Designing a minibinder against a Sneathiella acetyltransferase

How does a small protein hold on to a site that is greasy in one place and crowded with charges in another? Burying a hydrophobic surface is usually favorable, but every polar group buried with it loses its water and needs a new partner. That is the problem posed by ribosomal protein S18-alanine N-acetyltransferase from Sneathiella.

The target sequence: MNIRGLNFEFTETSSHVELAAAMHQQCFSKPWDEASFHSAMNIPGTVLVLASEKSVPVAFLVYRYSEPEAEILTLGVLPAVRQRSIAGALLDQGRLYLQERDVDTLWLEVSSRNKAALCLYKSQGFKETGRRKGYYQDGGKKEDAIIMKQIFSTSNLRIDKRKT

The starting binder, 74 residues long: QALPQARPEEDFQHQVEIAASLAERGSADGEELLRLLQGGYRAFILFRKFLLRFPDGDDPEERAAKMVRFFEAN

In silico complex, binder last:
Amino acid sequence: MNIRGLNFEFTETSSHVELAAAMHQQCFSKPWDEASFHSAMNIPGTVLVLASEKSVPVAFLVYRYSEPEAEILTLGVLPAVRQRSIAGALLDQGRLYLQERDVDTLWLEVSSRNKAALCLYKSQGFKETGRRKGYYQDGGKKEDAIIMKQIFSTSNLRIDKRKT
Amino acid sequence: QALPQARPEEDFQHQVEIAASLAERGSADGEELLRLLQGGYRAFILFRKFLLRFPDGDDPEERAAKMVRFFEAN
């Protein structure tokens, strides 16, 4: 899939775990390592989405789905190309993939102090449904995890999938 | 800024520890939950579904009972 010069690759295998771990390390202070990605990809329904620009990887997203629901486990845009449009495009492509698989509900967890991510998810149609108090604890600071949910339609996308 | 990063393995292990503690104290629901959490990937997936629906909660005994019922319904 190519949107605005971006290519998206979807895999439910461990074929890209080294790349994913390297990208994750550039985005997070406590990154998933290769073993963590291997473990995640061995669980049925786990999908790694890679976005590339001119064959250069720029962003990643990991879902896990078990119809009718799915969860975002991690999402990152490399610091050198960080733009809201890339993260939004990942979420849009991920949603289309999930809709084709009879998923109508997408969940995520986000730190209460991550205002940019909260803004992005609200603009994508996510709504807060609950909190895990003090879930994120790093450097002696405690931050709540906000649980958010989006509900979306599955109509007509299954017909389009059969045409490919 | 980096976007959210779930810690599903840590959450699952923590729940196993809670169930084990309840079982040690003679809780029937703790014993049943500990058994259900040993159900491989299905148990892991159902635990995540439960946690997202009920992210914070009741005392550990009540929560274990609720989780057992959730596993039984799914």
């Amino acid at each position: 899939m190519n949107i605005r010069g971006l290519n998206f690759e979807f895999t439910e295998t461990s074929s890209h775990v080294e790349l994913a771990a390297a990208m994750h390390q550039q985005c997070f202070s406590k990154p998933w390592d290769e073993a963590s990605f291997h473990s995640a990809m061995n669980i049925p329904g786990t999908v790694l989405v890679l976005a590339s620009e001119k064959s250069v990887p720029v962003a990643f997203l990991v879902y896990r789905y078990s119809e009718p629901e799915a969860e975002i486990l991690t999402l990152g845009v490399l610091p050198a190309v960080r733009q809201r449009s890339i993260a939004g495009a990942l979420l849009d492509q991920g949603r289309l993939y999930l809709q084709e698989r009879d998923v109508d509900t997408l969940w995520l967890e986000v730190s209460s102090r991550n205002k940019a991510a909260l803004c992005l998810y609200k603009s994508q149609g996510f709504k807060e449904t609950g909190r895990r108090k003090g879930y994120y604890q790093d450097g002696g600071k405690k931050e709540d995890a906000i649980i958010m949910k989006q509900i979306f339609s599955t109509s007509n996308l299954r017909i389009d999938k059969r045409k490919t | 800024q980096a976007l959210p990063q779930a810690r599903p393995e840590e959450d699952f292990q923590h729940q196993v520890e809670i169930a084990a503690s309840l079982a040690e104290r003679g809780s029937a629901d703790g014993e049943e939950l500990l058994r259900l959490l040993q159900g491989g990937y299905r148990a892991f997936i159902l635990f995540r579904k439960f946690l997202l629906r009920f992210p914070d909660g009741d005392d550990p005994e009540e929560r274990a009972a609720k989780m057992v019922r959730f596993f039984e319904a799914n």

The binder meets the target mainly through its N-terminal strand, the start of its first helix, and its third helix. Each round makes one or more substitutions in the parent, the best design so far. All structures and outcomes here are computed rather than measured, with each effect read from how a model rates the predicted interface.

1. What does R53K do in the third helix? The binder's R53 forms a salt bridge with target E69 and rests against target W107. Predicted binding is essentially unchanged, so the parent stays. Lysine keeps both interactions, which suggests that either long, positive side chain can serve here.

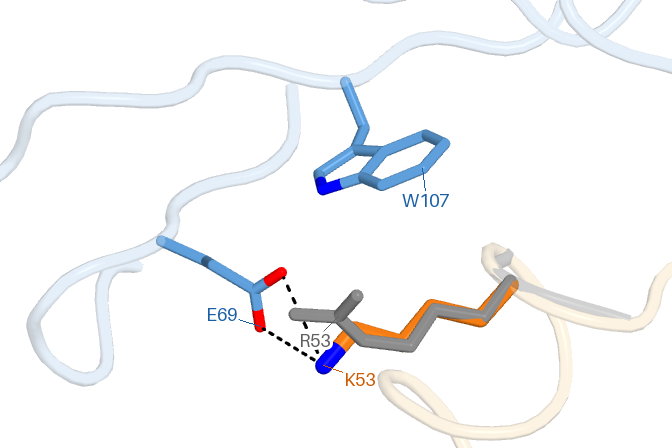
R53K with target E69 and W107; in the close-ups, the old side chain is gray, the new one orange and the target's residues blue. Dashes in these pictures mark polar contacts in a single prediction; the text follows the consensus of the predictions, so the two can differ.

2. How does E9M fare in the first helix? The binder's E9 only grazes target S39. The swap makes no real difference to predicted binding and is not kept. Methionine settles against S39, but a little more contact with a small polar residue probably offers scant reward for a hydrophobic side chain.

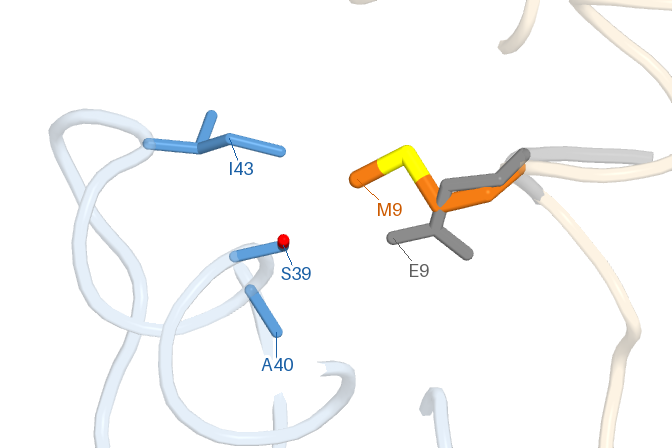
E9M with target S39, A40 and I43.

3. What happens with L3F in the strand? The binder's L3 sits among the target's hydrophobic L75, A117 and L120. Predicted binding is stronger, and this design becomes the parent. Phenylalanine keeps those neighbors, reaches target A87, and forms a backbone hydrogen bond with L75. The ring may help both by filling the pocket and by seating the strand against the target's own.

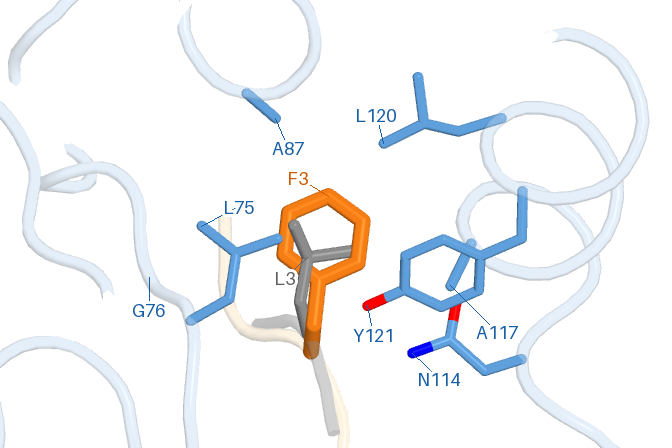
L3F with target L75, G76, A87, N114, A117, L120 and Y121.

4. What comes of combining P4A, R7K, D11I and Y41R? The binder's P4 brushes target F28, E109 and V110, and its R7 lies against target Y135. Its D11 hydrogen-bonds to Y135 and pairs with target R132, while its Y41 covers target I43 and P44. Predicted binding is far weaker, and the set is dropped. The model cannot place this binder reliably, so there are no new contacts to read. Losing the aspartate's polar partnerships is one plausible cause, but this round cannot separate the substitutions.

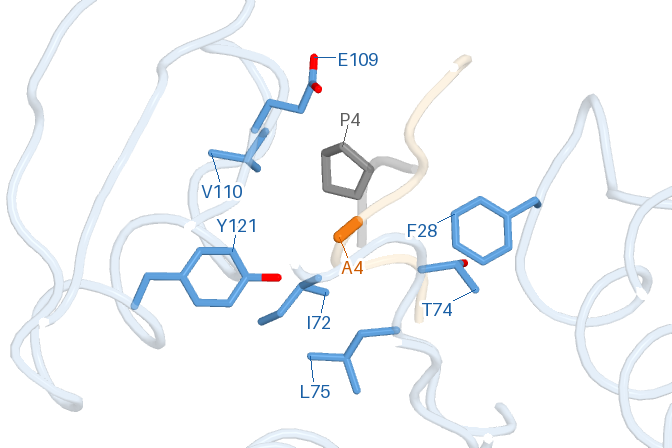
P4A with target F28, I72, T74, L75, E109, V110 and Y121.

5. How does the loop after the strand respond to R7L? The binder's R7 leans on target Y135. The result is weaker predicted binding, so arginine stays. Leucine contacts target W32 instead, and the strand's contacts shift: binder A6 loses its backbone hydrogen bond with target L73, and binder Q5 trades target K30 for E109 as a partner. The new hydrophobic contact seems not to repay the loss of Y135 and the disturbance next door.

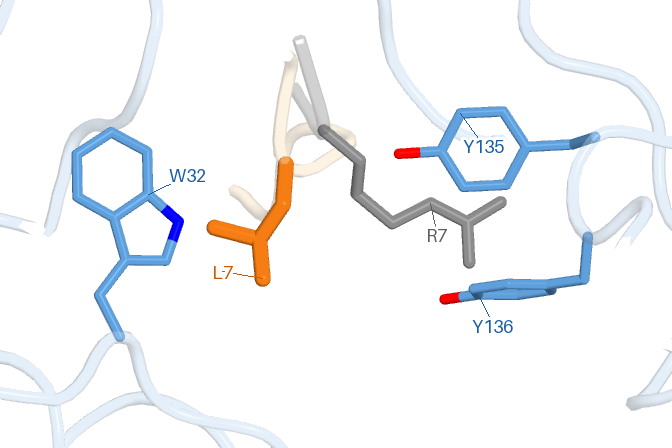
R7L with target W32, Y135 and Y136.

6. What does P4A do alone? The binder's P4 makes only glancing contact with target F28, E109 and V110. This time predicted binding is stronger, and A4 is carried forward. Alanine nestles against target T74, and its backbone hydrogen-bonds to T74 and to the backbone of L75. Its neighbors F3 and Q5 gain backbone hydrogen bonds to target Y121 and Y136. Proline has no amide hydrogen to donate and restricts the chain's shape, so removing it probably lets the strand pair more fully. The failure in round 4 therefore seems to require at least one of the other substitutions.

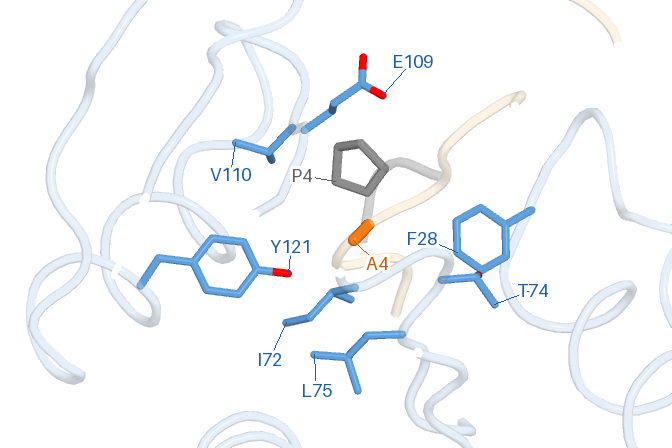
P4A with target F28, I72, T74, L75, E109, V110 and Y121.

7. Where do A2M, E9Y, R53M and P55S lead together? The binder's A2 touches target F28 and bonds to N114, and its E9 skims the target helix around S39. Its R53 pairs with target E69, and its P55 lies across target G130, R131, R132 and I147. Predicted binding becomes much weaker, and none is kept. M2 retains the old contacts and Y9 adds hydrogen bonds to the target backbone, but M53 cannot form a salt bridge and S55 only just reaches R132. Binder L51 and L52 lose contacts too. The end of the third helix may be loosening, though no single substitution can be blamed.

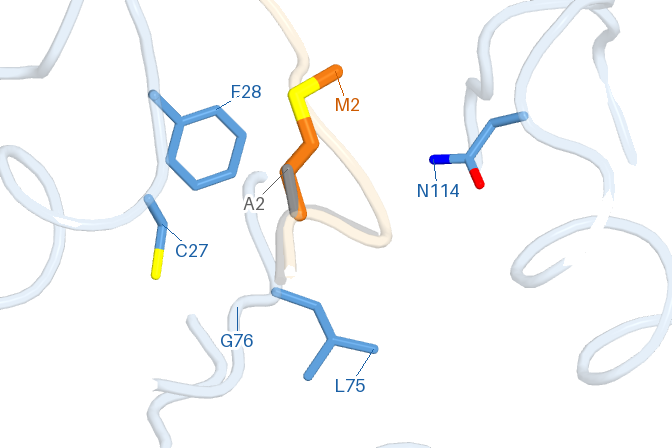
A2M with target C27, F28, L75, G76 and N114.

8. How does R7H compare with the parent? The binder's R7 now rests on target Y135 and hydrogen-bonds to both its backbone and its side chain. Predicted binding is weaker, and the parent stands. Histidine still touches Y135, but bonds to it only through the binder's backbone. In this arrangement the shorter side chain probably cannot reach the groups that arginine does.

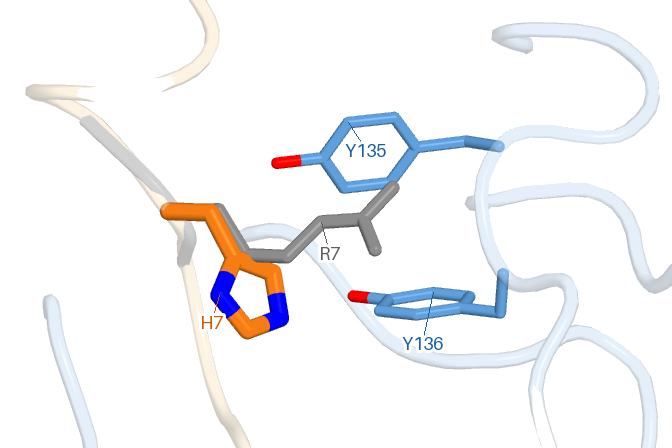
R7H with target Y135 and Y136.

9. What is the effect of R48S in the third helix? The binder's R48 bridges target E71 and E109, close to the like charge of target R132. Predicted binding is far weaker, so the substitution is discarded. No trustworthy bound structure emerges. Serine is short and neutral, and would likely leave both glutamates without their positive partner.

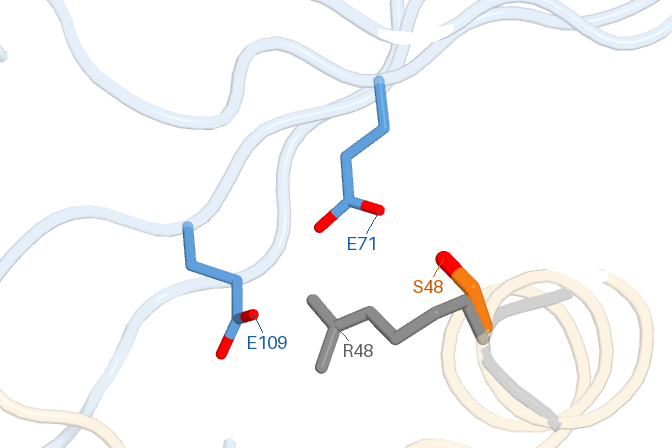
R48S, with the variant overlaid on the parent's pose, beside target E71 and E109.

10. What does the hydroxyl of F3Y change? The binder's F3 sits among target L75, V77, A87, A117 and L120. Predicted binding holds steady, and phenylalanine remains. Tyrosine makes the same contacts and backbone bonds, so its hydroxyl appears to be tolerated without finding a useful partner.

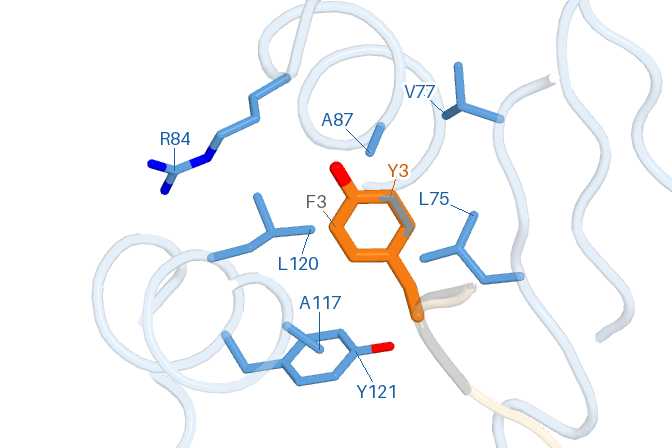
F3Y with target L75, V77, R84, A87, A117, L120 and Y121.

11. And the larger ring of F3W? The binder's F3 occupies that same hydrophobic pocket, with its backbone bonded to target L75 and Y121. Predicted binding is about the same, so the parent is retained. Tryptophan extends to target Q83, R84 and A116 and hydrogen-bonds to Q83, while binder Q5 loses touch with target H24 and W32. These changes may cancel, or the added surface may simply matter little.

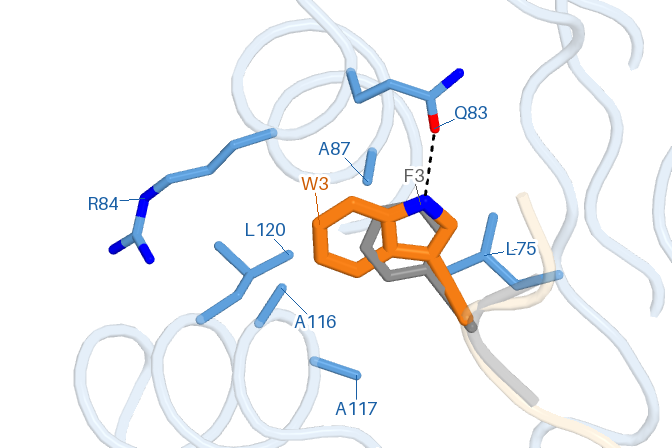
F3W with target L75, Q83, R84, A87, A116, A117 and L120.

12. How does the third helix take I45V, R48Q, K49A and R53Y? The binder's I45 touches target I43, and its K49 hydrogen-bonds to target S66. Its R48 pairs with target E71 and E109, and its R53 with target E69. Much weaker predicted binding follows, and the set is rejected. The model finds no convincing placement. Stripping positive charge from a helix that faces glutamates is the likely cause, and round 9 suggests that losing R48 could be enough, though R48Q is not tested alone.

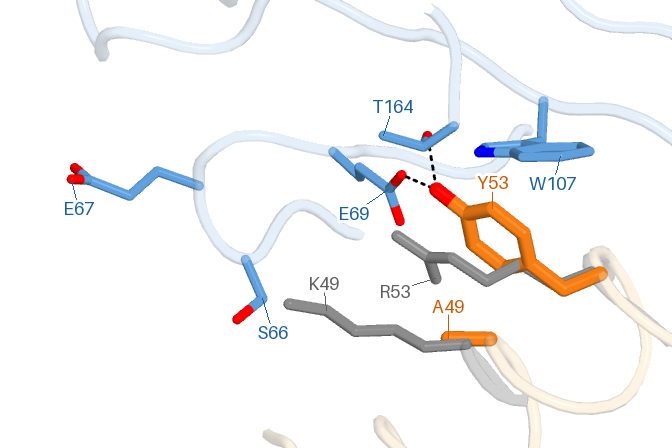
R53Y and K49A with target S66, E67, E69, W107 and T164.

13. What happens when F3L restores the original leucine? The binder's F3 spans the pocket from target L75 and V77 to A87, A117 and L120. Predicted binding hardly moves, and F3 stays. Leucine touches only L75 and A117, yet keeps the backbone bonds to target L75 and Y121. This refines the lesson of round 3: with A4 in place, the strand may be seated well enough that ring contacts add little.

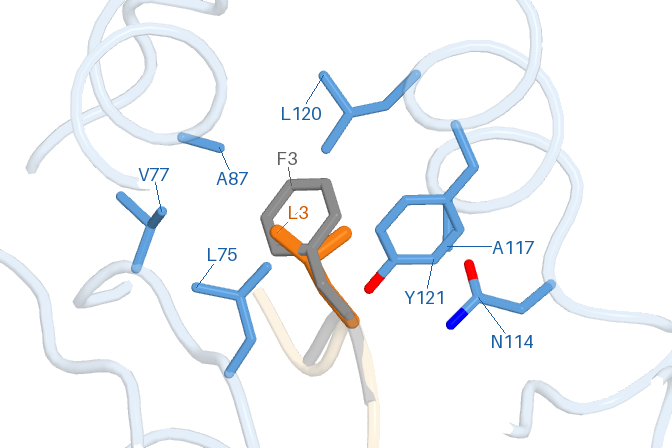
F3L with target L75, V77, A87, N114, A117, L120 and Y121.

14. What does R48Y do? The binder's R48 supplies the salt bridges to target E71 and E109. With tyrosine, predicted binding is far weaker, so arginine is kept. The complex is too uncertain for its contacts to be read. Small and large neutral replacements now fare alike, which points to charge, more than bulk, as what this position needs.

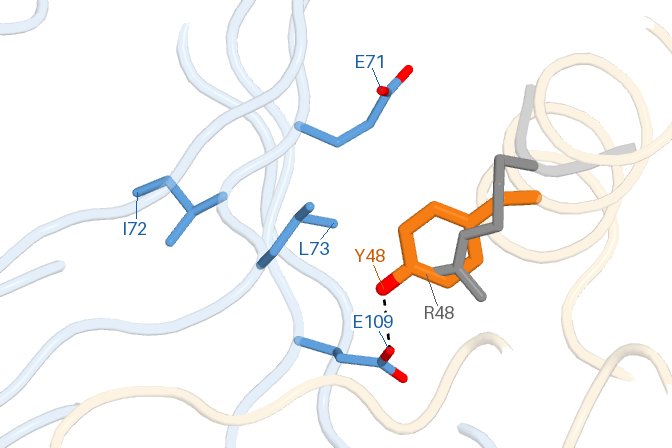
R48Y with target E71, I72, L73 and E109.

15. What follows from Q5E, A6S, F44R and L52R together? The binder's Q5 touches target H24, F28 and W32 and bonds to K30 and Y136, and its A6 pairs with the backbone of target L73. Its F44 rests on target I43, and its L52 on target E71, W107 and I147. Predicted binding is stronger, and all four enter the parent. R52 forms salt bridges with E69 and E71 while staying against W107, and R44 still touches I43. E5 bonds to the backbone of target E109, despite lying near the negative D138, and S6 adds hydrogen bonds to L73 and W32. Binder R7 now pairs with target D138 but also sits close to the positive K30. Better charge matching and a more fully bonded strand are both plausible reasons, and the credit cannot be divided.

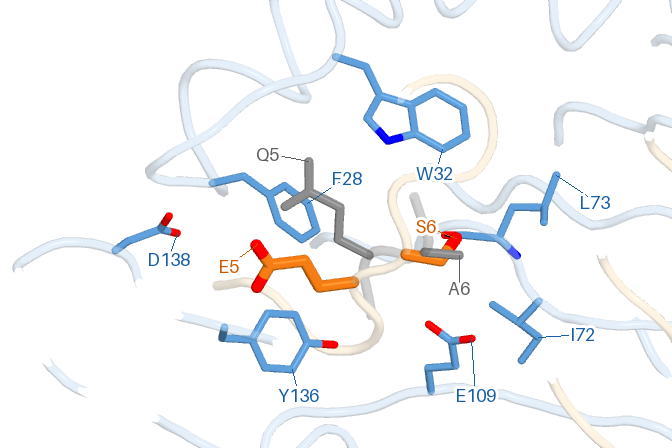
Q5E and A6S with target F28, W32, I72, L73, E109, Y136 and D138.

16. How does this parent respond to R7P? The binder's R7 lies against target K30 and Y135 and forms a salt bridge with target D138. Predicted binding turns out much weaker, and proline is not adopted. P7 scarcely reaches Y135, and hydrogen bonds from binder A4 to target T74 and from binder E5 to target E109 disappear. The rigid ring probably distorts the exit from the strand, besides giving up arginine's contacts.

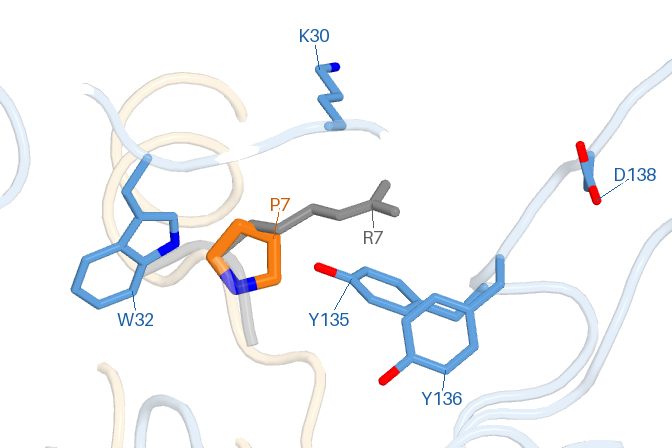
R7P with target K30, W32, Y135, Y136 and D138.

17. What does R7H do in this background? The binder's R7 is attracted to target D138 but close to the like charge of target K30. Here predicted binding is stronger, and H7 is kept. Histidine rests against K30, and its backbone hydrogen-bonds to target Y135. The D138 salt bridge goes, but so does the proximity of binder E5 to D138. A mostly neutral histidine may relieve repulsion from K30, a conflict absent from the parent in round 8, where the same substitution hurt.

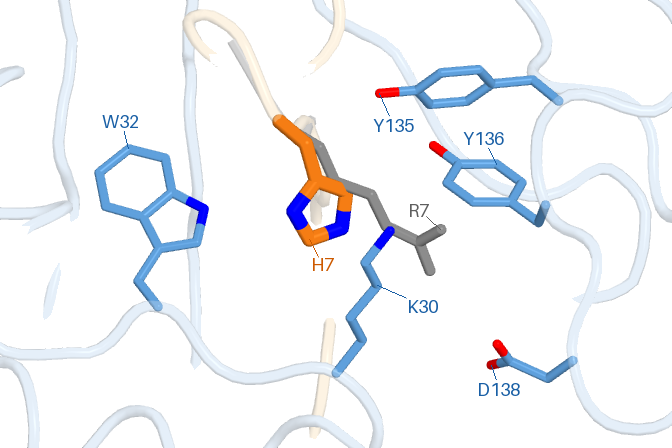
R7H with target K30, W32, Y135, Y136 and D138.

The best design is the one from round 17, carrying L3F, P4A, Q5E, A6S, R7H, F44R and L52R. Its predicted binding is far stronger than the starting binder's, and its interface is modelled with confidence.

Its sequence: QAFAESHPEEDFQHQVEIAASLAERGSADGEELLRLLQGGYRARILFRKFLRRFPDGDDPEERAAKMVRFFEAN

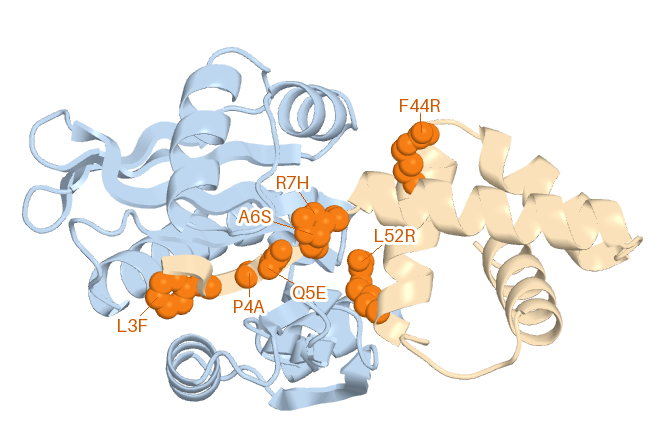
The whole final complex, with the target pale blue, the binder pale orange and the side chains that differ from the start shown as orange spheres.

So what does this target want? The predictions favor an N-terminal strand whose backbone pairs with the target from L73 to V77, with alanine rather than proline at binder position 4. Position 3 suits a hydrophobic side chain in the pocket around target L75 and A117. Once A4 is present, leucine and the aromatic rings do about equally well there. Position 7 depends on its surroundings: arginine is preferred when it hydrogen-bonds to target Y135, and histidine when arginine would crowd target K30. Leucine and proline are best avoided there.

On the third helix, the predictions favor positive charge facing target E69, E71 and E109. R48 has the clearest support, position 53 accepts arginine or lysine, and R52 fits the pattern, although it arrives in a group with E5, S6 and R44. Binder D11, Y41 and P55 are sensible to preserve, with the caveat that they are changed only in combinations. Above all, the models argue against neutralizing position 48, or assuming that a substitution behaves the same way after the rest of the interface has changed.